# Editing a minibinder against Diversisporales 10414_t:CDS:1

The target was 10414_t:CDS:1 from Diversisporales, possibly a single domain of it.

Target sequence: MEKSMASYIPHFIIPDCDHILFEKTALANPHSFYRMNLIQGRLEIMPLTVFGEPDEAESNIIADIVIWCRANRNLVGHHGGSQGAYRLRDGNILGPNASVVLRTRWDALSISDQQKFPRVAPNFVVELRSTGNSPQDVHRKMLLWINAGIC

Starting binder: MDDFNLVLHDIFKDKDGKLMVSFYLNINGKDESVEVSESDFLDFFSAAVEYAENPKKIKKIIKK

Structure prediction before any mutation:
């Protein structure tokens, strides 16, 4: 019977959440065990369970990005891993697997806008499907990232 | 600098078992989907960053 194991998908949606509540929630829960996104007024909470390790290829890709960023600090204003999130102009707050903000975008921010959660769309985002996400979820977030960077 | 946004959204194996990555990008309102091998990934990423610094080179990173 397939249903008993599949029914344990730890995914929470809180329907009426603004950026203030999001920030309070994130600050009150500083653990790396949760990924939190604010999408269209809904707080989506997905536990980062350790039952599935990141694929070796994913780890290598992210490591290559970080190594490149550290070797090219003159081009990079900020880079982040899975613990970071960005406050986008559409009102969403998204946390990617990895991100790079080039210096031209980053240095255009005020000091306060550079604080957690920076008010910028990264130039480059790694947004990979995680356990509990559908391909449609990844596609939706991909478009949110792209559209936030256009303007 | 022109508007340039890049999302890596998939890692997969092709029919020969070669490790590939999928990108979606938007350059001045034009959407593109690009697949590169994992071994070419860092070169593609570097080219995308170079485009952001000098958009005249975009033609080099979006090729068939």
């Amino acid at each position: 019977m397939e249903k008993s194991m599949a029914s344990y998908i730890p995914h929470f949606i809180i329907p009426d959440c603004d950026h203030i509540l999001f920030e309070k929630t994130a600050l009150a829960n500083p653990h790396s065990f949760y990924r939190m996104n604010l999408i269209q007024g809904r707080l989506e909470i997905m536990p980062l369970t350790v039952f599935g390790e990141p694929d070796e290829a994913e780890s290598n890709i992210i490591a290559d990005i970080v190594i490149w960023c550290r070797a090219n600090r003159n081009l990079v204003g900020h880079h982040g891993g899975s613990q970071g999130a960005y406050r986008l102009r559409d009102g969403n707050i998204l946390g990617p697997n990895a991100s790079v903000v080039l210096r031209t975008r980053w240095d255009a921010l005020s000091i306060s806008d550079q604080q957690k959660f920076p008010r910028v769309a990264p130039n480059f985002v790694v947004e990979l499907r995680s356990t509990g996400n559908s391909p449609q979820d990844v596609h939706r977030k991909m478009l949110l990232w792209i559209n936030a960077g256009i303007c | 600098m022109d508007d340039f946004n890049l999302v890596l959204h998939d890692i997969f194996k092709d029919k020969d078992g070669k490790l590939m990555v999928s990108f979606y990008l938007n350059i001045n309102g034009k959407d593109e989907s690009v697949e590169v091998s994992e071994s070419d990934f860092l070169d593609f990423f570097s080219a995308a960053v170079e485009y952001a610094e000098n958009p005249k080179k975009i033609k080099k990173i979006i090729k068939k």

All structures and effects on binding described here came from computation, with nothing measured.

## 1. F41H and V49K

In the binder's helix, Phe41 lay against target Ile61, Ile65 and Phe124, and Val49 against target Trp68 and Leu102. Editing both made binding far less likely, by the model. His41 had no stable partner and Lys49 only grazed the target, suggesting that polar groups suited this greasy surface poorly. The start remained the running best.

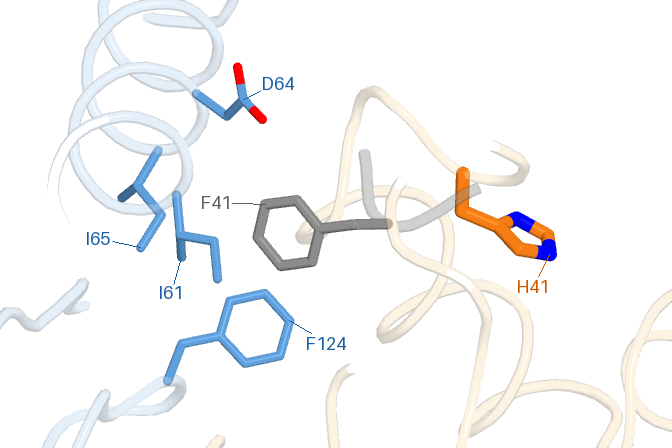
F41H, old side chain gray and new orange, with target Ile61, Asp64, Ile65 and Phe124 in blue. Here and below, any dashes link polar atoms that lie close in one sampled model; some don't hold up in repeat predictions, and the text doesn't count them.

## 2. E53D

Further along the helix, Glu53 touched target Leu75. Shortening it was predicted to be harmless, though no gain, and was not kept. Aspartate lost the contact, which apparently mattered little.

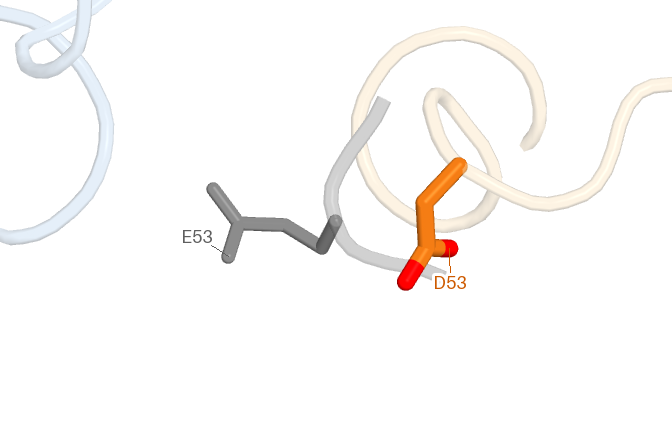
E53D, with the old binder overlaid on the new pose.

## 3. D3N, L8F and V49T

The binder's loop residue Asp3 formed a salt bridge with target Arg105, its first-strand Leu8 met target Phe124, Val126 and Leu128, and its Val49 met target Trp68 and Leu102. The set was predicted to be very harmful. The bridge vanished, and Phe8 kept its backbone hydrogen bonds but lost target Phe124. Thr49 retained its partners while bringing a hydroxyl among them. Any of these could have contributed.

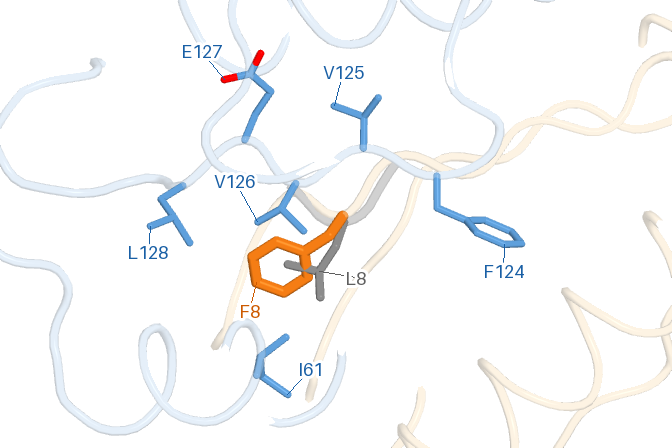
L8F beside target Phe124, Val126 and Leu128.

## 4. L6I

Binder Leu6, in the first strand, paired backbones with target Asn123 and Val125 and touched target Phe124. With isoleucine, the candidate was more likely to bind, by the model, and became the running best. Those contacts persisted, and binder Phe4 gained a backbone hydrogen bond to target Asn123, although binder Asp3 lost its salt bridge. Beta-branched residues favor strands, so isoleucine may have steadied the pairing.

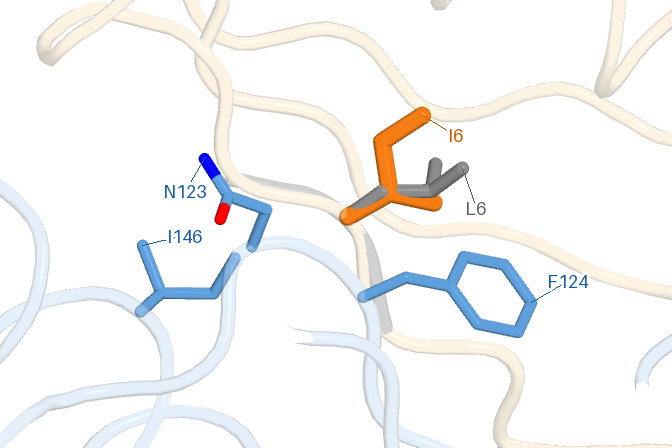
L6I near target Asn123, Phe124 and Ile146.

## 5. V7I

Next along the strand, Val7 rested on target Val125, Met142 and Ile146. Adding a carbon was predicted to be harmful. Ile7 kept the latter two but lost target Val125, perhaps because the space fitted valine more closely.

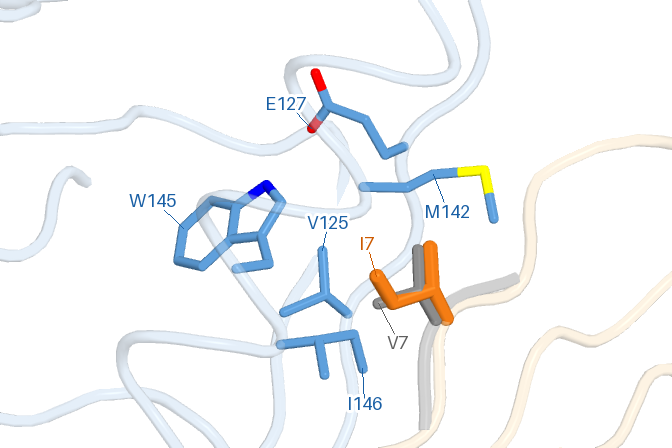
V7I among target Val125, Met142 and Ile146.

## 6. N26R

Asn26, on the binder's second strand, touched target Ile150. Arginine left binding about as likely, by the model, and was not kept. It also reached target Ile146 and hydrogen-bonded to target Asn147, gains possibly offset by the cost of ordering a long side chain.

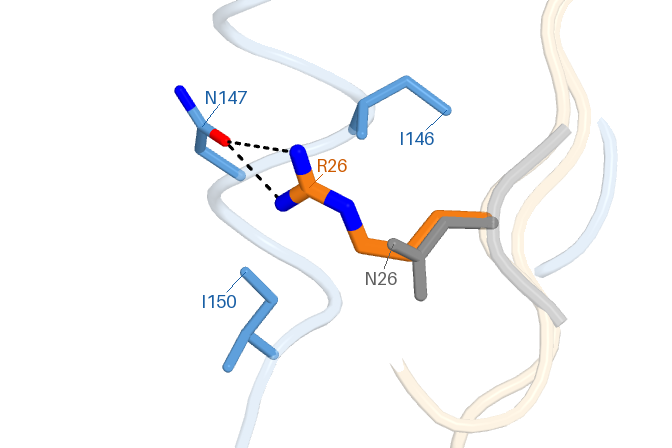
N26R facing target Ile146, Asn147 and Ile150.

## 7. M1Q, N5E and N26I

Binder Met1 had no lasting contact, Asn5 hydrogen-bonded to target Arg105 and touched target Gly149, and Asn26 met target Ile150. The model rated this candidate less likely to bind. Gln1 stayed free, Glu5 formed a salt bridge with target Arg105, and Ile26 shifted to target Ile146. These contacts did not explain the decline.

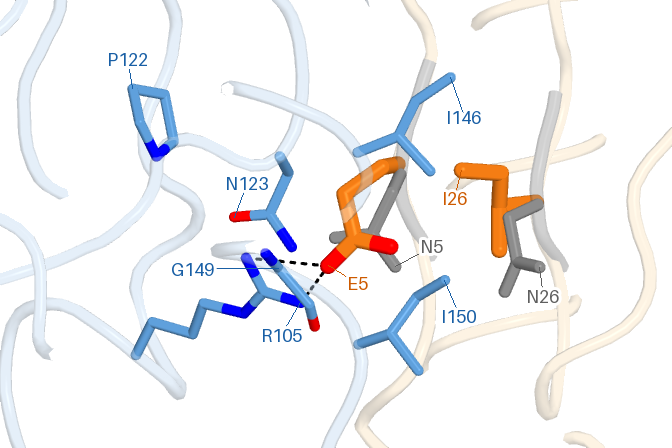
N5E and N26I with target Arg105, Ile146, Gly149 and Ile150.

## 8. N5L and E50Q

Binder Asn5 still engaged target Arg105 and Gly149, while the helix's Glu50 had no regular partner. Together the edits were predicted to be helpful, and both joined L6I in the running best. Leu5 settled against target Ile146 and Ile150, whereas Gln50 only brushed target Leu75. Covering the isoleucines plausibly outweighed the lost hydrogen bond, but neither edit was tested alone.

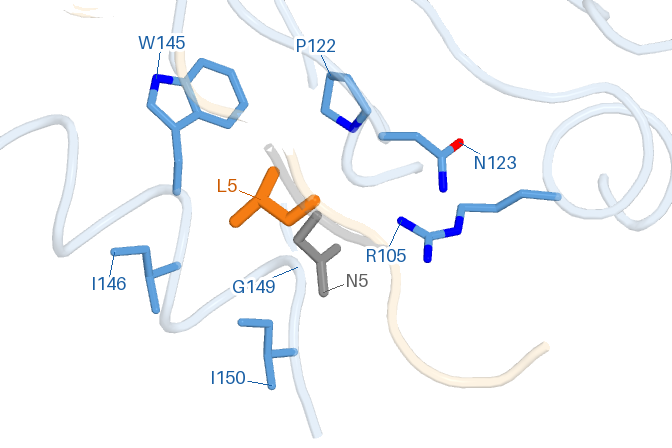
N5L near target Arg105, Ile146 and Ile150.

## 9. L8A and L42I

Binder Leu8 contacted target Phe124, Val126 and Leu128, and the helix's Leu42 lay against target Asp64 and Trp68. Binding became less likely, by the model. Ile42 kept both partners, while Ala8 retained its backbone bonds but packed only against target Val126. Alanine probably left a gap, though Ile42 may have shared the blame.

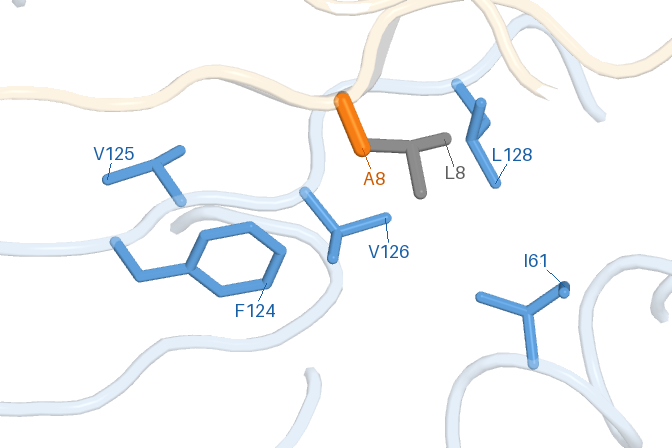
L8A opposite target Phe124, Val126 and Leu128.

## 10. D10N

Asp10, in the binder's first strand, skimmed target Leu128. Removing its charge was predicted to be harmless but no improvement, so aspartate stayed. Asn10 made the same marginal contact, suggesting that charge mattered little here.

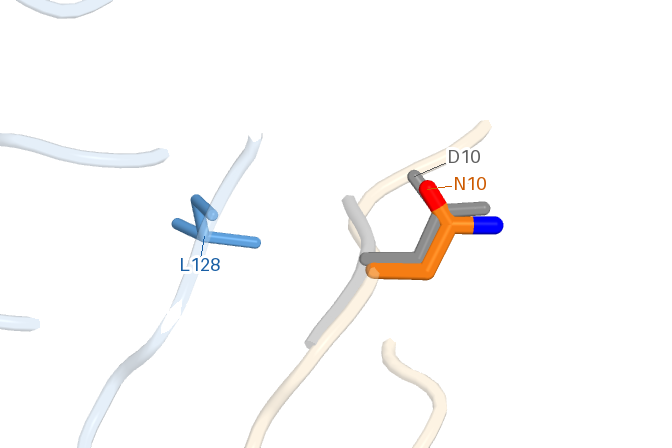
D10N beside target Leu128.

## 11. F4Y, I11M and L19F

On the binder's strands, Phe4 touched target Leu102 and Asn123, Ile11 sat among target Ala57, Glu58, Ile61 and Leu128, and Leu19 met target Ala57. Enlarging all three was predicted to be very harmful. Tyr4 lost target Leu102, while the other two kept their partners. Binder Phe41 and Phe45 lost target Phe124 and Ile65, respectively, so the added bulk may have displaced the helix.

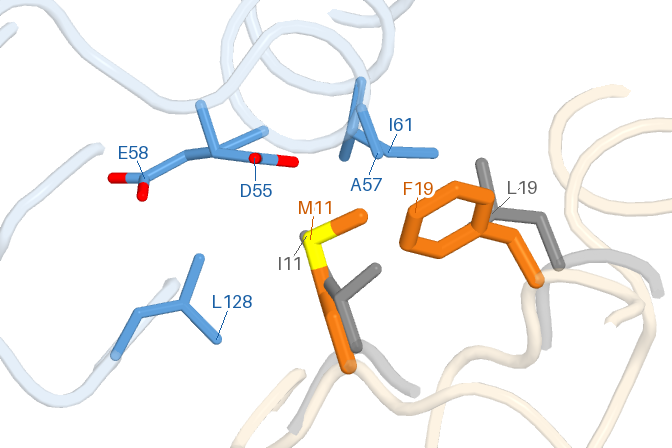
I11M and L19F near target Ala57, Glu58, Ile61 and Leu128.

## 12. F45M and E53F

Phe45, in the binder's helix, nestled against target Ile65, Trp68 and Phe124, while binder Glu53 now only grazed the target. By the model, this candidate was less likely to bind. Met45 kept those partners and Phe53 met target Leu102 and Thr104. Losing a ring between aromatic neighbors may have outweighed the new packing, although the edits were not separated.

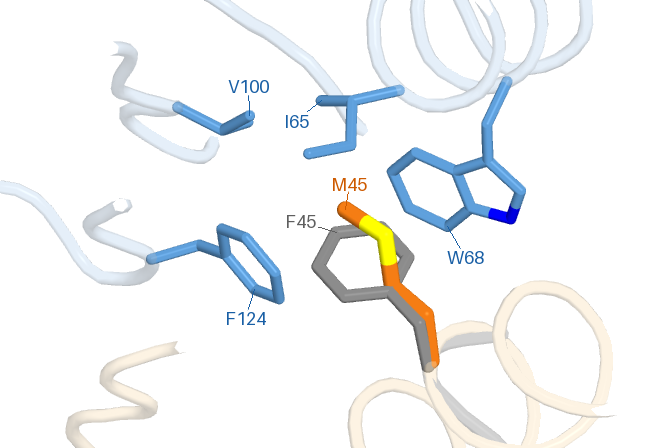
F45M among target Ile65, Trp68 and Phe124.

## 13. F4Q and I11R

Binder Phe4 lay on target Leu102 and Asn123, and binder Ile11 spanned target Ala57, Glu58, Ile61 and Leu128. The polar replacements were predicted to be harmful. Gln4 made only glancing contacts, and Arg11 gained a salt bridge to target Asp55 but lost target Glu58 and Leu128. The bridge apparently could not repay the lost packing.

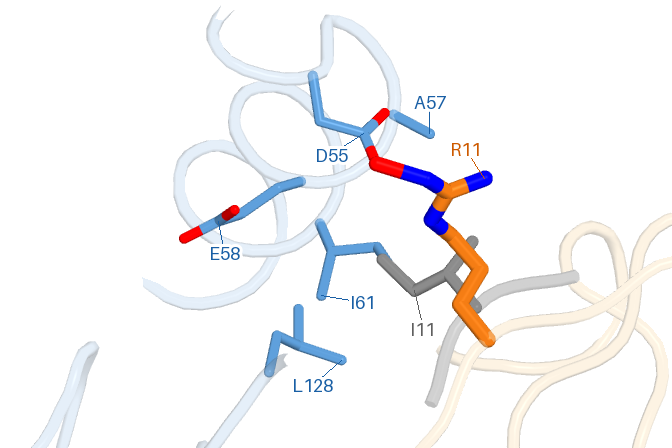
I11R with target Asp55, Ala57, Glu58, Ile61 and Leu128.

## 14. K13Y

Lys13, in the binder's first strand, had no persistent target contact. Tyrosine there made binding less likely, by the model. It found no partner either, and small shifts elsewhere offered no clear explanation.

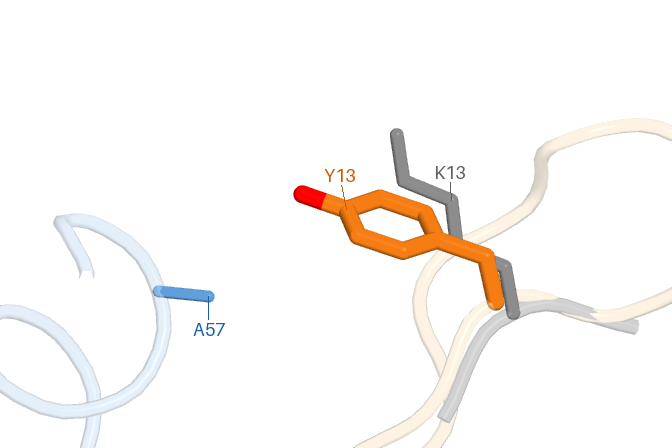
K13Y near target Ala57.

## 15. L5M, H9T and Y24F

On the binder's sheet, Leu5 touched target Ile146 and Ile150, His9 met target Met142, and Tyr24 met target Ile146. The combination was predicted to be harmful. Met5 spread across a wider patch, including target Pro122 and Trp145, but left target Ile150. Thr9 and Phe24 both touched target Met142. Broader contact need not have meant a better fit, and no single cause emerged.

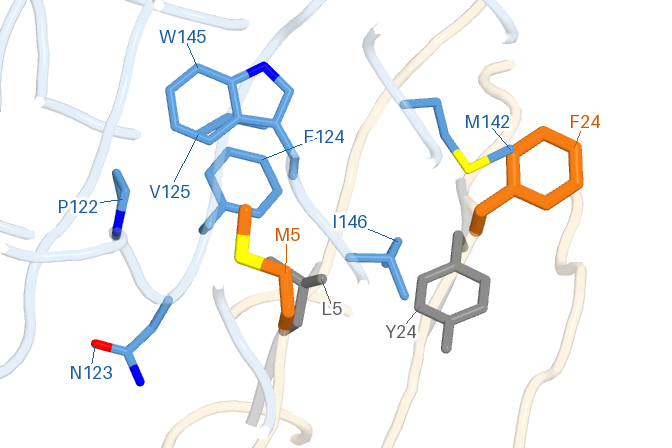
L5M and Y24F near target Pro122, Met142, Trp145 and Ile146.

## 16. E38R

Glu38, in the binder's helix, leaned on target Ile61 near the likewise negative target Asp64. Reversing its charge left the candidate less likely to bind, by the model. Arg38 kept the packing and formed a salt bridge with that aspartate, so the local contacts did not account for the result.

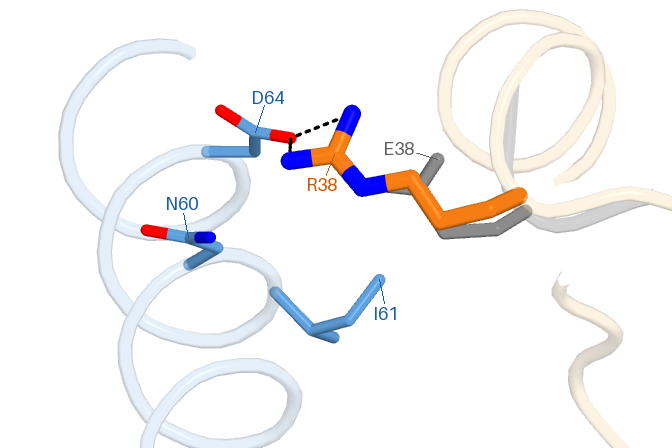
E38R beside target Asn60, Ile61 and Asp64.

## 17. L42F

Binder Leu42 rested against target Asp64 and Trp68. A ring here was predicted to be harmful. Phe42 also reached target Ile65, but binder Phe45 lost that same residue, hinting that the rigid ring crowded its neighbor.

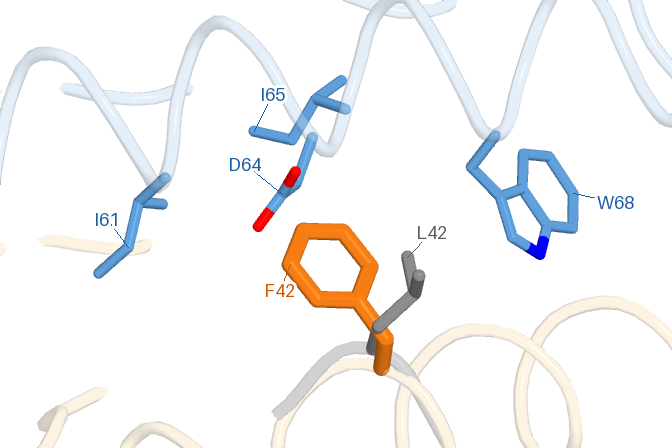
L42F against target Asp64, Ile65 and Trp68.

## 18. N26R, L42M and V49M

The binder's Asn26 touched target Ile150, its Leu42 target Asp64 and Trp68, and its Val49 target Trp68 and Leu102. This candidate was more likely to bind, by the model, and all three edits entered the running best.

Met42 reached target Ile65 without taking it from binder Phe45, and Met49 added target Val100, Asn123 and Phe124. Arg26 hardly engaged and had earlier been neutral alone, so the flexible methionines probably supplied the gain, in unknown shares.

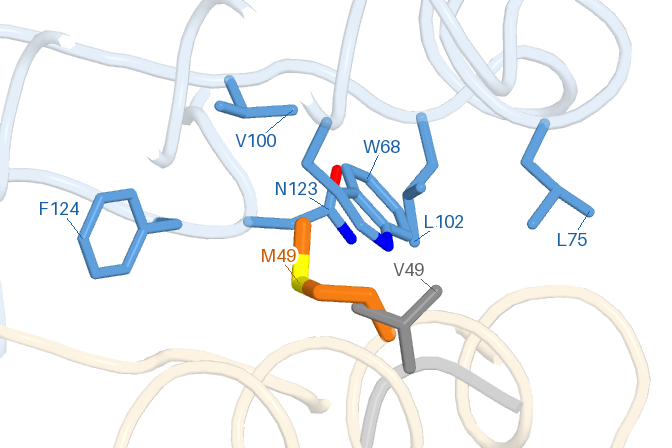
V49M among target Trp68, Val100, Leu102, Asn123 and Phe124.

## 19. V21I, R26E and F45N

On the binder's second strand, Val21 brushed target Ile61, and Arg26 skimmed target Ile146 and Ile150. Binder Phe45 still met target Ile65, Trp68 and Phe124. The model made this candidate far less likely to bind. Ile21 closed onto target Ile61 and Glu26 stayed marginal, but Asn45 only grazed target Phe124. Emptying that hydrophobic site was the likeliest cause, though it was not isolated.

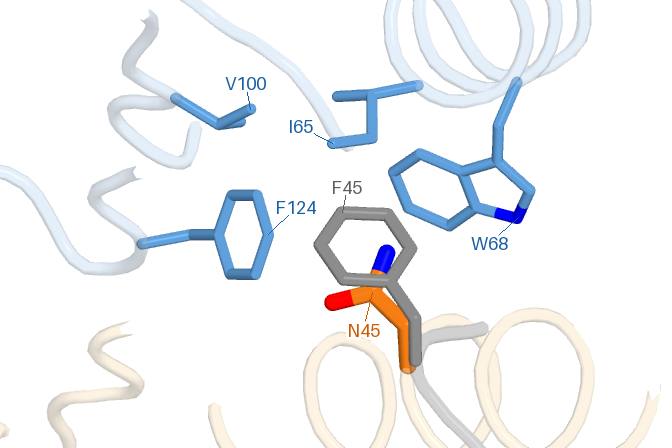
F45N with target Ile65, Trp68 and Phe124.

## What this target wants

Candidate 18 was the overall best, carrying N5L, L6I, N26R, L42M, V49M and E50Q. By the model, it was far more likely to bind than the start, and its interface was predicted with confidence.

Final binder: MDDFLIVLHDIFKDKDGKLMVSFYLRINGKDESVEVSESDFMDFFSAAMQYAENPKKIKKIIKK

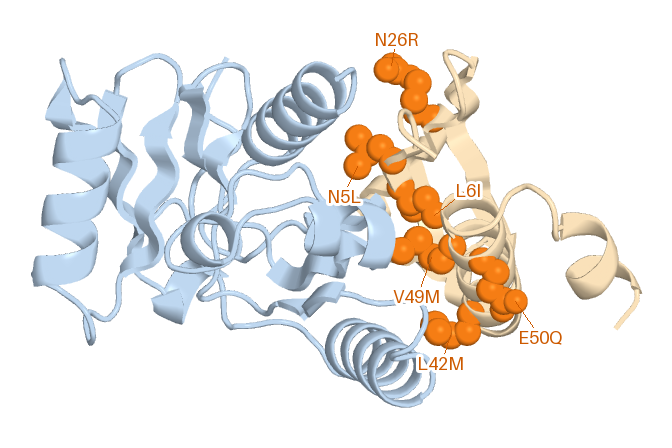
The final complex, target pale blue and binder pale orange, with side chains changed from the start as orange spheres.

The predictions favored a binder strand that paired with target Asn123, Val125 and Glu127 through binder Ile6 and Leu8. Around these, the best binder held the hydrophobic Phe4, Leu5, Val7 and Ile11. On its helix, the predictions favored Phe41 and Phe45 against target Phe124, and flexible, nonpolar Met42 and Met49 around target Trp68. Many of these preferences rested on combined edits.

The predictions argued against polar residues at those hydrophobic positions, against shrinking or enlarging binder Leu8, and against extra bulk at binder position 7 or a ring at 42. Edits at the binder's rim, such as D10N, N26R and E53D, mattered little, and new salt bridges brought no predicted gain. Closely fitted nonpolar packing appeared to count most.